Mutating a nanobody against the bacterial UPF0251 protein HNR50_003469

The target is the UPF0251 protein HNR50_003469: MPRRFKHRNCRHLDGDRNFKPSGIPSRELEKVEMKLDEFEALRLCDYDGLSQIEAGEAMGVSRGTVQRLLLSGRKKIVDVLLHSKELVVHNKVINHEADTGQS

The starting nanobody, numbered sequentially along its chain, is: DVQLVESGGGLVQPGGSLRLSCAASGFTSRILLTGWFRQAPGKEREFIGAIFRGAEEAYYEVSEKGRFTISRDNSKNTLYLQMNSLRPEDTAVYYCAAITFDDDYNLNGYWGQGTLVTVSS

A model of the two together, with the target as the first chain:
């Protein structure tokens, strides 16, 4: 049976995260929205140093899903840096974490 | 806090090669990616490529494939840019940049001071 997870295990952020260039007001910046699962894949693989397989196990998704999330998230990081945009990570995405285990 | 210092810039003849270095110091364990950018006089800053901490290979801007190679030495916290077959159009200030996560998962960006590369006969 293929591994099919109905939820993703993402570390809960304390509120929304916005990342922008200093000295430019937020209203003047184009926004790039990053999904919470993209952010978590980046954290696990690019910050914590996990393999994509290990990150998939931690997130409850396949390695292939981790790879797609990394590709998407990495492109967004480069876009923000290259074009002086604001990265927005919304913490209001409903995650299928332990609190929703009966779902 | 991360500090980035580029080196290796200078004057080079067309067709020549040059290797730039970017030494990172400070809280380097927090680095998510390190990359190279350049800015020619009167032009917008241009992305060359970057390597993410978890990646084995660098991610390049499509137009820069083939002549430039990014590599890293994690034991020295150093990123390299090998530039081959240089052309006058490659004349620019080359910048190293890094993005970090802090313990609260805030992203922070850092730039080096830049190193000048001049391609001229």

All structures and effects described here are computed predictions, and none has been measured in an experiment.

The first variant combines Leu32→Tyr in CDR1 with Ala97→Met and Leu107→Arg in CDR3, and predicted affinity decreases. In the starting design, Leu32 rests against target Asp46, Ala97 grazes target Leu81, and Leu107 lies on target Phe19. The larger replacements may crowd these sites, but the variant cannot be placed reliably on the target. The starting design remains the template, the best design so far and the one to which further mutations are made.

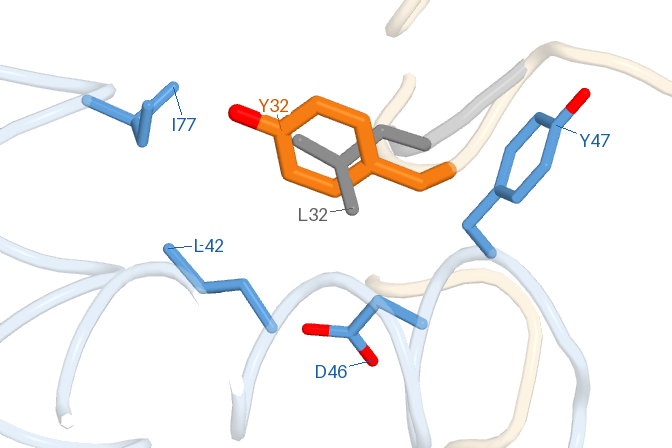
Leu32→Tyr, overlaid on the earlier pose, with the old side chain gray, the new one orange, and target Leu42, Asp46, Tyr47 and Ile77 blue. In every panel, a dashed line is a polar contact in that particular model; the discussion ignores those that don't recur across predictions.

Phe52→Thr and Arg53→His in CDR2, together with Tyr105→Arg in CDR3, are expected to help. Thr52 keeps target Asp46 but gives up the phenyl ring's wider packing, His53 loses a hydrogen bond to the backbone of target Tyr47, and Arg105 sits near the like charge of target Arg17. In return, binder Gly54 and Ala55 form main-chain hydrogen bonds with the backbone of target Asp46 and Cys45, which may offset those losses. This variant becomes the template.

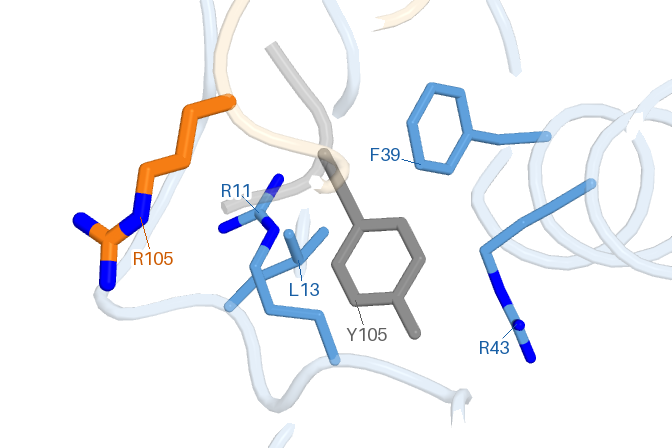
Tyr105→Arg beside target Arg11, Leu13, Phe39 and Arg43.

With Arg30→Met and Leu32→Lys in CDR1 and Asp104→Gln in CDR3, predicted affinity decreases sharply. In the template, Arg30 hydrogen-bonds to the backbone of target Tyr47, Leu32 lies against that tyrosine and Asp46, and binder Asp104 forms a salt bridge with target Arg11. Neutral glutamine cannot keep an ion pair, but no dependable pose emerges to show which change matters.

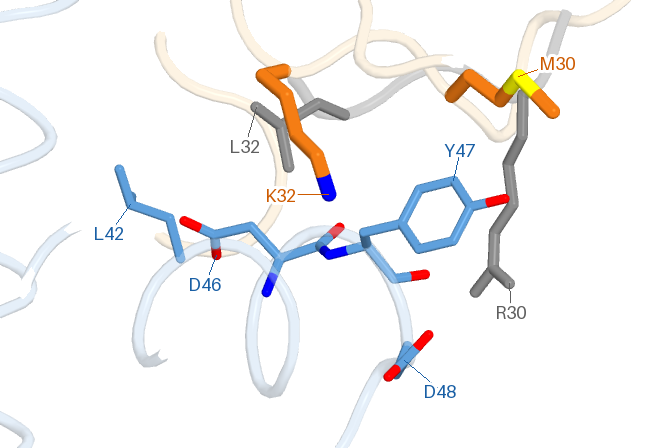
Leu32→Lys and Arg30→Met with target Leu42, Asp46, Tyr47 and Asp48.

Arg30→Val alone has a negative predicted effect. Valine has no side-chain donor to replace the arginine's hydrogen bond to target Tyr47, so this template may rely on that bond. The variant's placement is too uncertain to confirm this, and Arg30 stays.

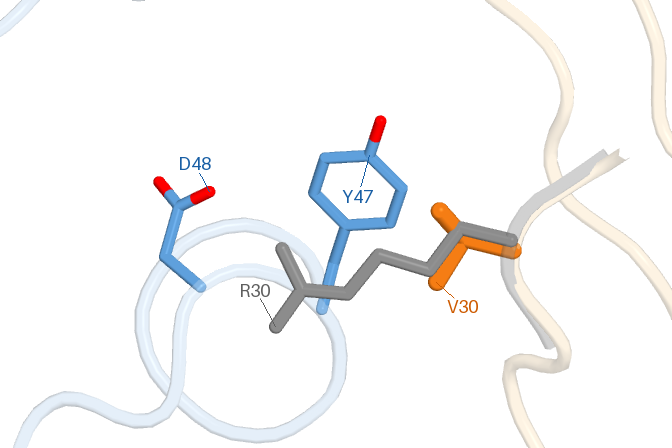
Arg30→Val next to target Tyr47 and Asp48.

Gly54→Phe in CDR2, with Phe101→Ile and Asp103→Glu in CDR3, is expected to hurt. The template's Gly54 pairs its backbone with that of target Asp46, Phe101 nestles among target Phe39, Arg43 and Tyr47, and Asp103 is peripheral. A bulky ring may disturb the glycine's loop, and branched isoleucine may fit poorly at 101, although there is no trustworthy pose to support either idea.

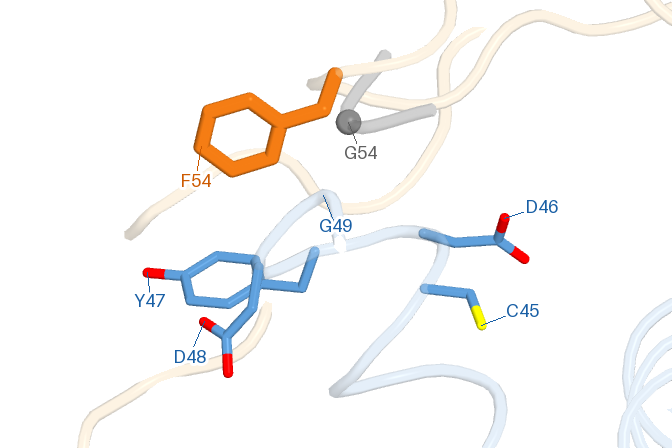
Gly54→Phe alongside the target segment from Cys45 to Gly49.

The reversion Arg105→Tyr increases predicted affinity. It removes a positive charge from the vicinity of target Arg17 and restores packing against target Phe39 and Arg43, although binder Ala55 loses its backbone bond. The single mutation suggests that this arginine-flanked patch prefers a neutral partner to a cationic one. The variant is the new template, differing from the start only by Thr52 and His53.

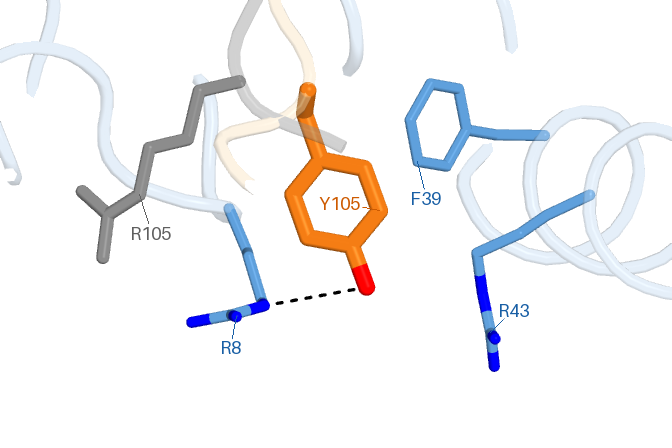
Arg105→Tyr near target Arg8, Phe39 and Arg43, with the old binder overlaid on the new pose.

For Arg30→Gly, His53→Arg and Tyr105→Asp, the predicted effect is strongly negative. Gly30 nearly loses touch with target Tyr47, and Asp105 gives up the packing against target Phe39 and Arg43. Arg53 gains hydrogen bonds to target Asp46 and Tyr47, but the binder shifts and its Glu57 loses a salt bridge with target Arg74. In this combination, a negative charge near the target's arginines apparently cannot make up for the lost contacts.

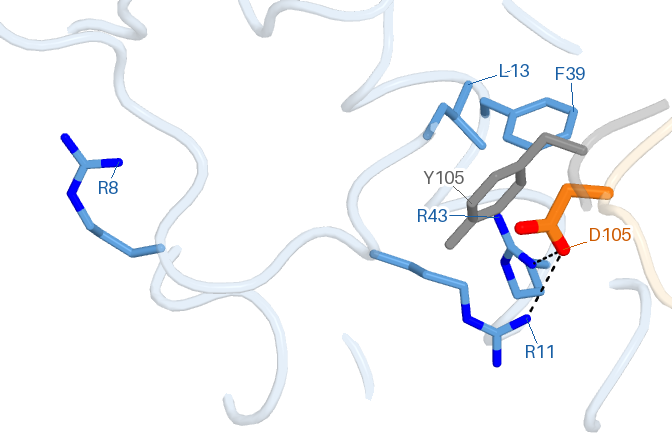
Tyr105→Asp with target Arg8, Arg11, Leu13, Phe39 and Arg43.

Predicted affinity decreases with Leu32→Ile. Both isomers lie against target Asp46 and Tyr47, so the contacts do not explain the difference. Branching closer to the backbone may suit this part of CDR1 less well, and the template keeps leucine.

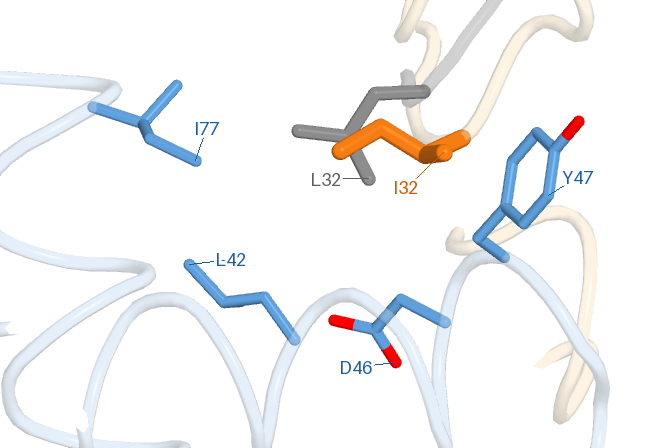
Leu32→Ile amid target Leu42, Asp46, Tyr47 and Ile77.

Ala55→Val in CDR2 leaves predicted affinity essentially unchanged. Alanine only skims the target, whereas valine meets target Cys45 and Gly49 and makes a backbone hydrogen bond with the cysteine. The pose also shifts, perhaps cancelling the value of the added contact. The mutation is not carried forward.

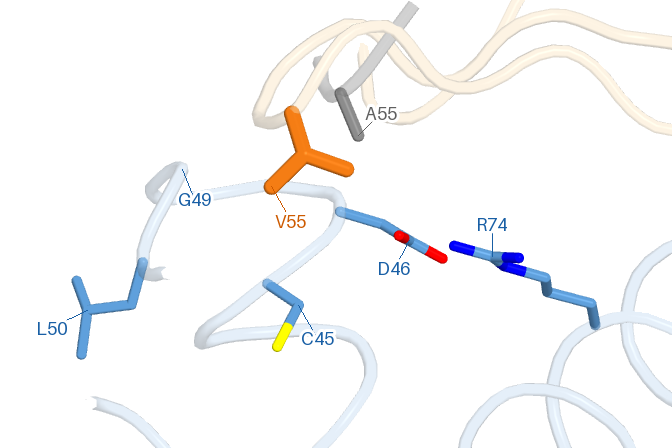
Ala55→Val near target Cys45, Asp46, Gly49, Leu50 and Arg74.

The CDR3 pair Asn106→Ser and Asn108→Asp is expected to hurt considerably. The template's Asn106 just brushes target Asn18, and Asn108 does the same at target Phe19 and Lys20. Such light contacts do not account for so large an effect, and the variant has no well-defined pose. An altered loop conformation or the added charge could be responsible.

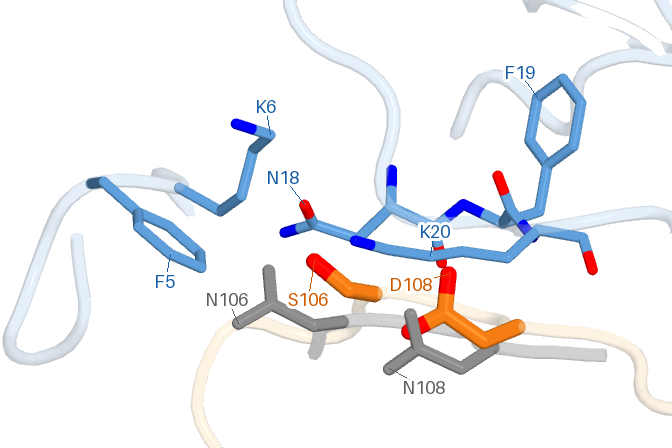
Asn106→Ser and Asn108→Asp, overlaid on the earlier pose, near target Asn18, Phe19 and Lys20.

Combining Thr52→Phe, Phe101→Leu and Tyr105→Gly decreases predicted affinity steeply. Phe52 reaches target Arg74, which loses its salt bridge with binder Glu57. In CDR3, Leu101 retains only target Tyr47, Gly105 makes no lasting contact, and Ile99 leaves target Ile77. Both 101 and 105 thus withdraw from target Phe39 and Arg43, a plausible cause that this variant does not isolate.

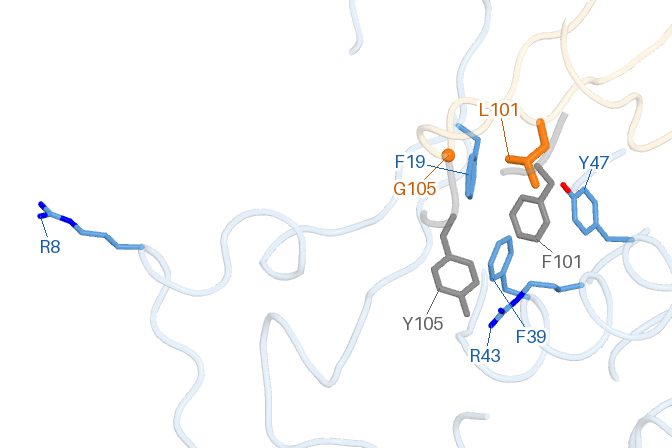
Tyr105→Gly and Phe101→Leu with target Phe19, Phe39, Arg43 and Tyr47.

Arg30→Ser with Asn108→Ala has a large negative predicted effect. Serine is probably too short to reproduce the arginine's packing and hydrogen bond at target Tyr47, while alanine removes an amide at the fringe of target Phe19 and Lys20. The complex is not modelled with confidence, and the two contributions cannot be separated.

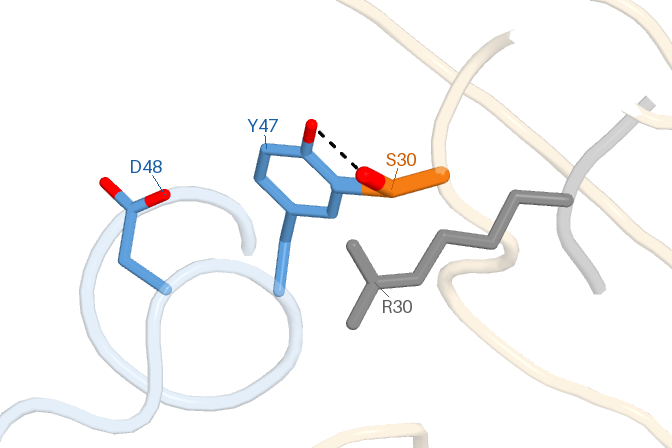
Arg30→Ser beside target Tyr47 and Asp48.

Phe101→Met with Asn108→Ser has a positive predicted effect. Met101 preserves the packing against target Phe39, Arg43 and Tyr47, as well as the hydrogen bond from its own backbone to that tyrosine, while Ser108 remains marginal. Elsewhere, binder Thr52 gains a hydrogen bond to target Asp46, and Ala55 regains its backbone bond with target Cys45. Flexible methionine may let the loops settle better, though either mutation could be responsible. Both enter the template.

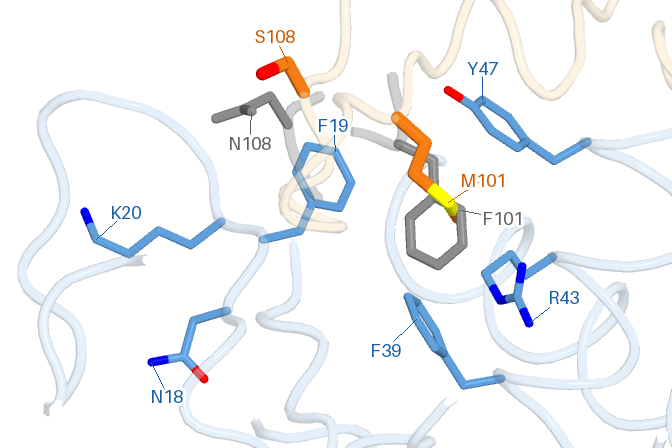
Phe101→Met and Asn108→Ser with target Phe19, Lys20, Phe39, Arg43 and Tyr47.

Together, Arg30→Tyr, Thr52→Leu and Tyr105→Gln are expected to hurt greatly. In this template Arg30 also forms a salt bridge with target Asp48, which tyrosine cannot supply. Leucine lacks the hydroxyl that Thr52 offers target Asp46, and glutamine takes the aromatic ring away from target Phe39 and Arg43. Any of these losses could matter, as the new contacts are unresolved.

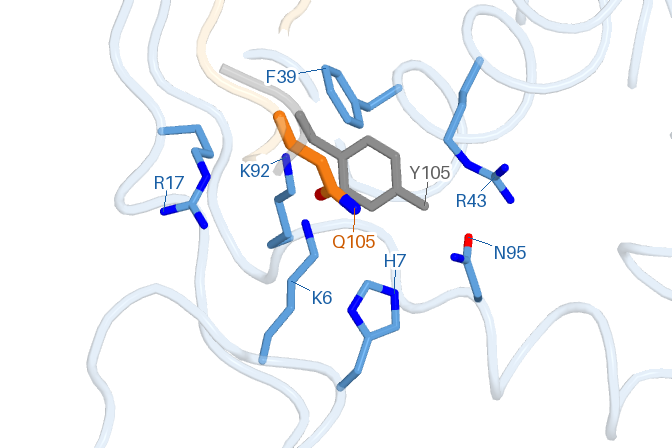
Tyr105→Gln, overlaid on the earlier pose, near target Arg17, Phe39 and Arg43.

When Arg30→Val, Thr52→Phe and Tyr105→Ser are combined, predicted affinity increases. Val30 gives up the arginine's polar bonds but still rests on target Tyr47. Phe52 spreads across target Asp46, Arg74, Ile77 and Val78, and Ser105 touches target Phe39 while hydrogen-bonding to Arg43. CDR2 trades its backbone pairing and the Glu57 salt bridge for new hydrogen bonds from His53 and Gly54 to target Asp46. Since Val30 alone is unfavorable in an earlier template, its partners here may either outweigh or remove its cost. All three mutations are carried forward.

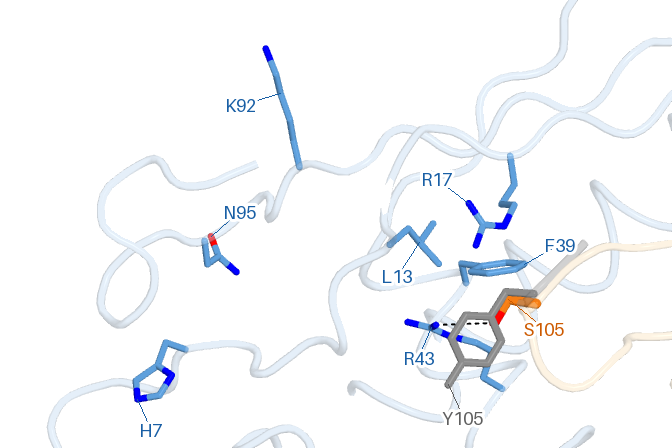
Tyr105→Ser among target Leu13, Arg17, Phe39 and Arg43.

Val30→Arg, His53→Arg and Ser105→Gly bring a large decrease in predicted affinity. The restored Arg30 hardly reaches target Tyr47, while Arg53 lies against that residue and bonds to the target backbone, so the two arginines may compete for space. Gly105 loses the serine's hydrogen bond to target Arg43, and the salt bridge between binder Asp104 and target Arg17 disappears. The template is unchanged.

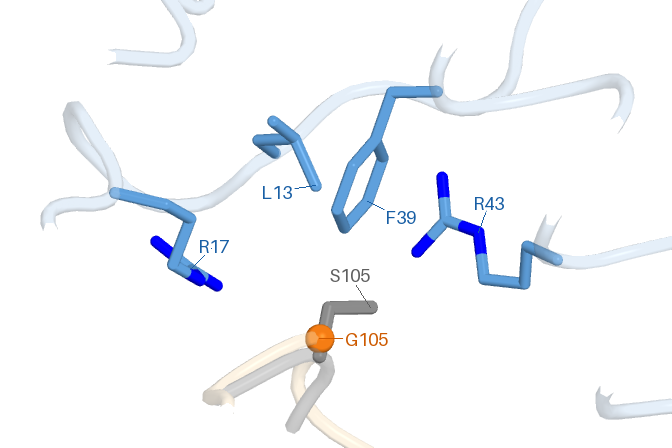
Ser105→Gly with target Leu13, Arg17, Phe39 and Arg43.

On its own, Ser105→Arg is expected to hurt. Arginine lies along target Phe39 and Arg43, but puts a positive charge beside Arg43 where serine offers a hydrogen bond. Binder Asp104 also loses its salt bridge with target Arg17. As in the earlier comparison with tyrosine, repulsion is the likely reason, and serine is retained.

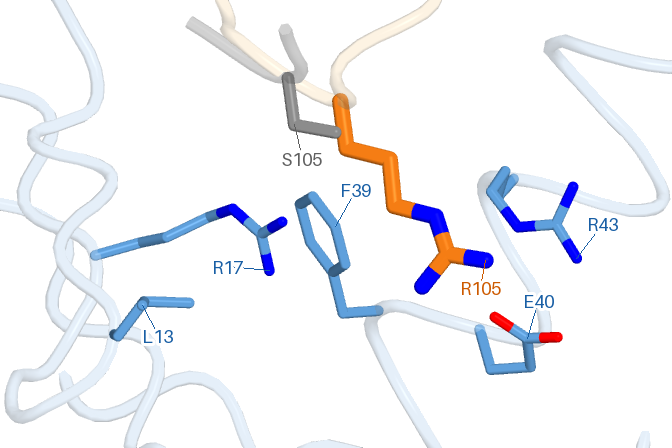
Ser105→Arg near target Leu13, Arg17, Phe39, Glu40 and Arg43.

The predicted effect of Met101→Gln is negative. Glutamine still meets target Arg43 and Tyr47 but loses Phe39, and binder Ser105 no longer hydrogen-bonds to Arg43. New contact between binder Leu107 and target Phe39 appears not to compensate. Because methionine and glutamine are similar in length, the result suggests that this site wants a nonpolar side chain, and Met101 stays.

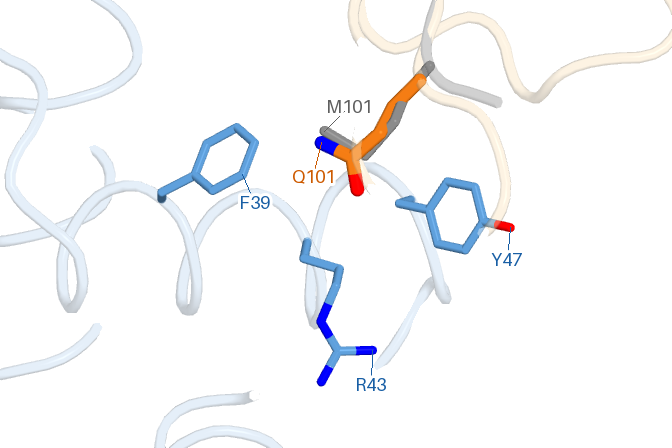
Met101→Gln against target Phe39, Arg43 and Tyr47.

The best design overall carries Arg30→Val, Arg53→His, Phe101→Met, Tyr105→Ser and Asn108→Ser. Its predicted affinity is far higher than that of the starting nanobody, and its interface is modelled with confidence.

Its sequence is: DVQLVESGGGLVQPGGSLRLSCAASGFTSVILLTGWFRQAPGKEREFIGAIFHGAEEAYYEVSEKGRFTISRDNSKNTLYLQMNSLRPEDTAVYYCAAITMDDDSNLSGYWGQGTLVTVSS

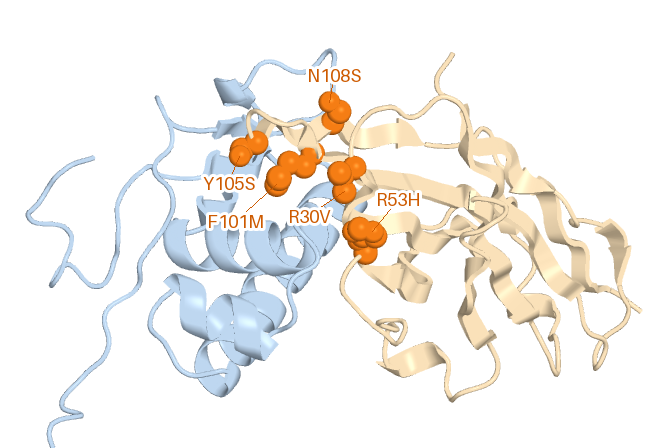
The whole final complex, with the target pale blue, the binder pale orange, and side chains that differ from the start as orange spheres.

The predictions favor a binder that covers the target's helical surface with nonpolar side chains and adds well-placed hydrogen bonds. At target Phe39, Arg43 and Tyr47, they favor a hydrophobic residue at binder position 101 that spans the patch, such as methionine, and a neutral residue at 105 that keeps contact, such as serine or tyrosine. Around target Asp46 and Tyr47, they favor binder Leu32, His53 and Gly54. Positions 30 and 52 appear to depend on context: Arg30 is preferred to valine in a Thr52 template, whereas the best design joins Val30 and Ser105 with Phe52, whose ring extends to target Ile77 and Val78.

The modelled interface also rests on binder Phe37, Phe47, Tyr59, Ile99 and Trp111, which cover target Val78, Leu81 and Leu82, although no variant tests them. At the target's strand, binder Leu107 lies on Phe19, while binder Asp104 and Asn106 make polar bonds to Arg17.

Single mutations argue against arginine at 105, glutamine at 101 and isoleucine at 32. With less certainty, because they appear only in combinations, the predictions also disfavor glycine or aspartate at 105 and larger residues at 32 and 54.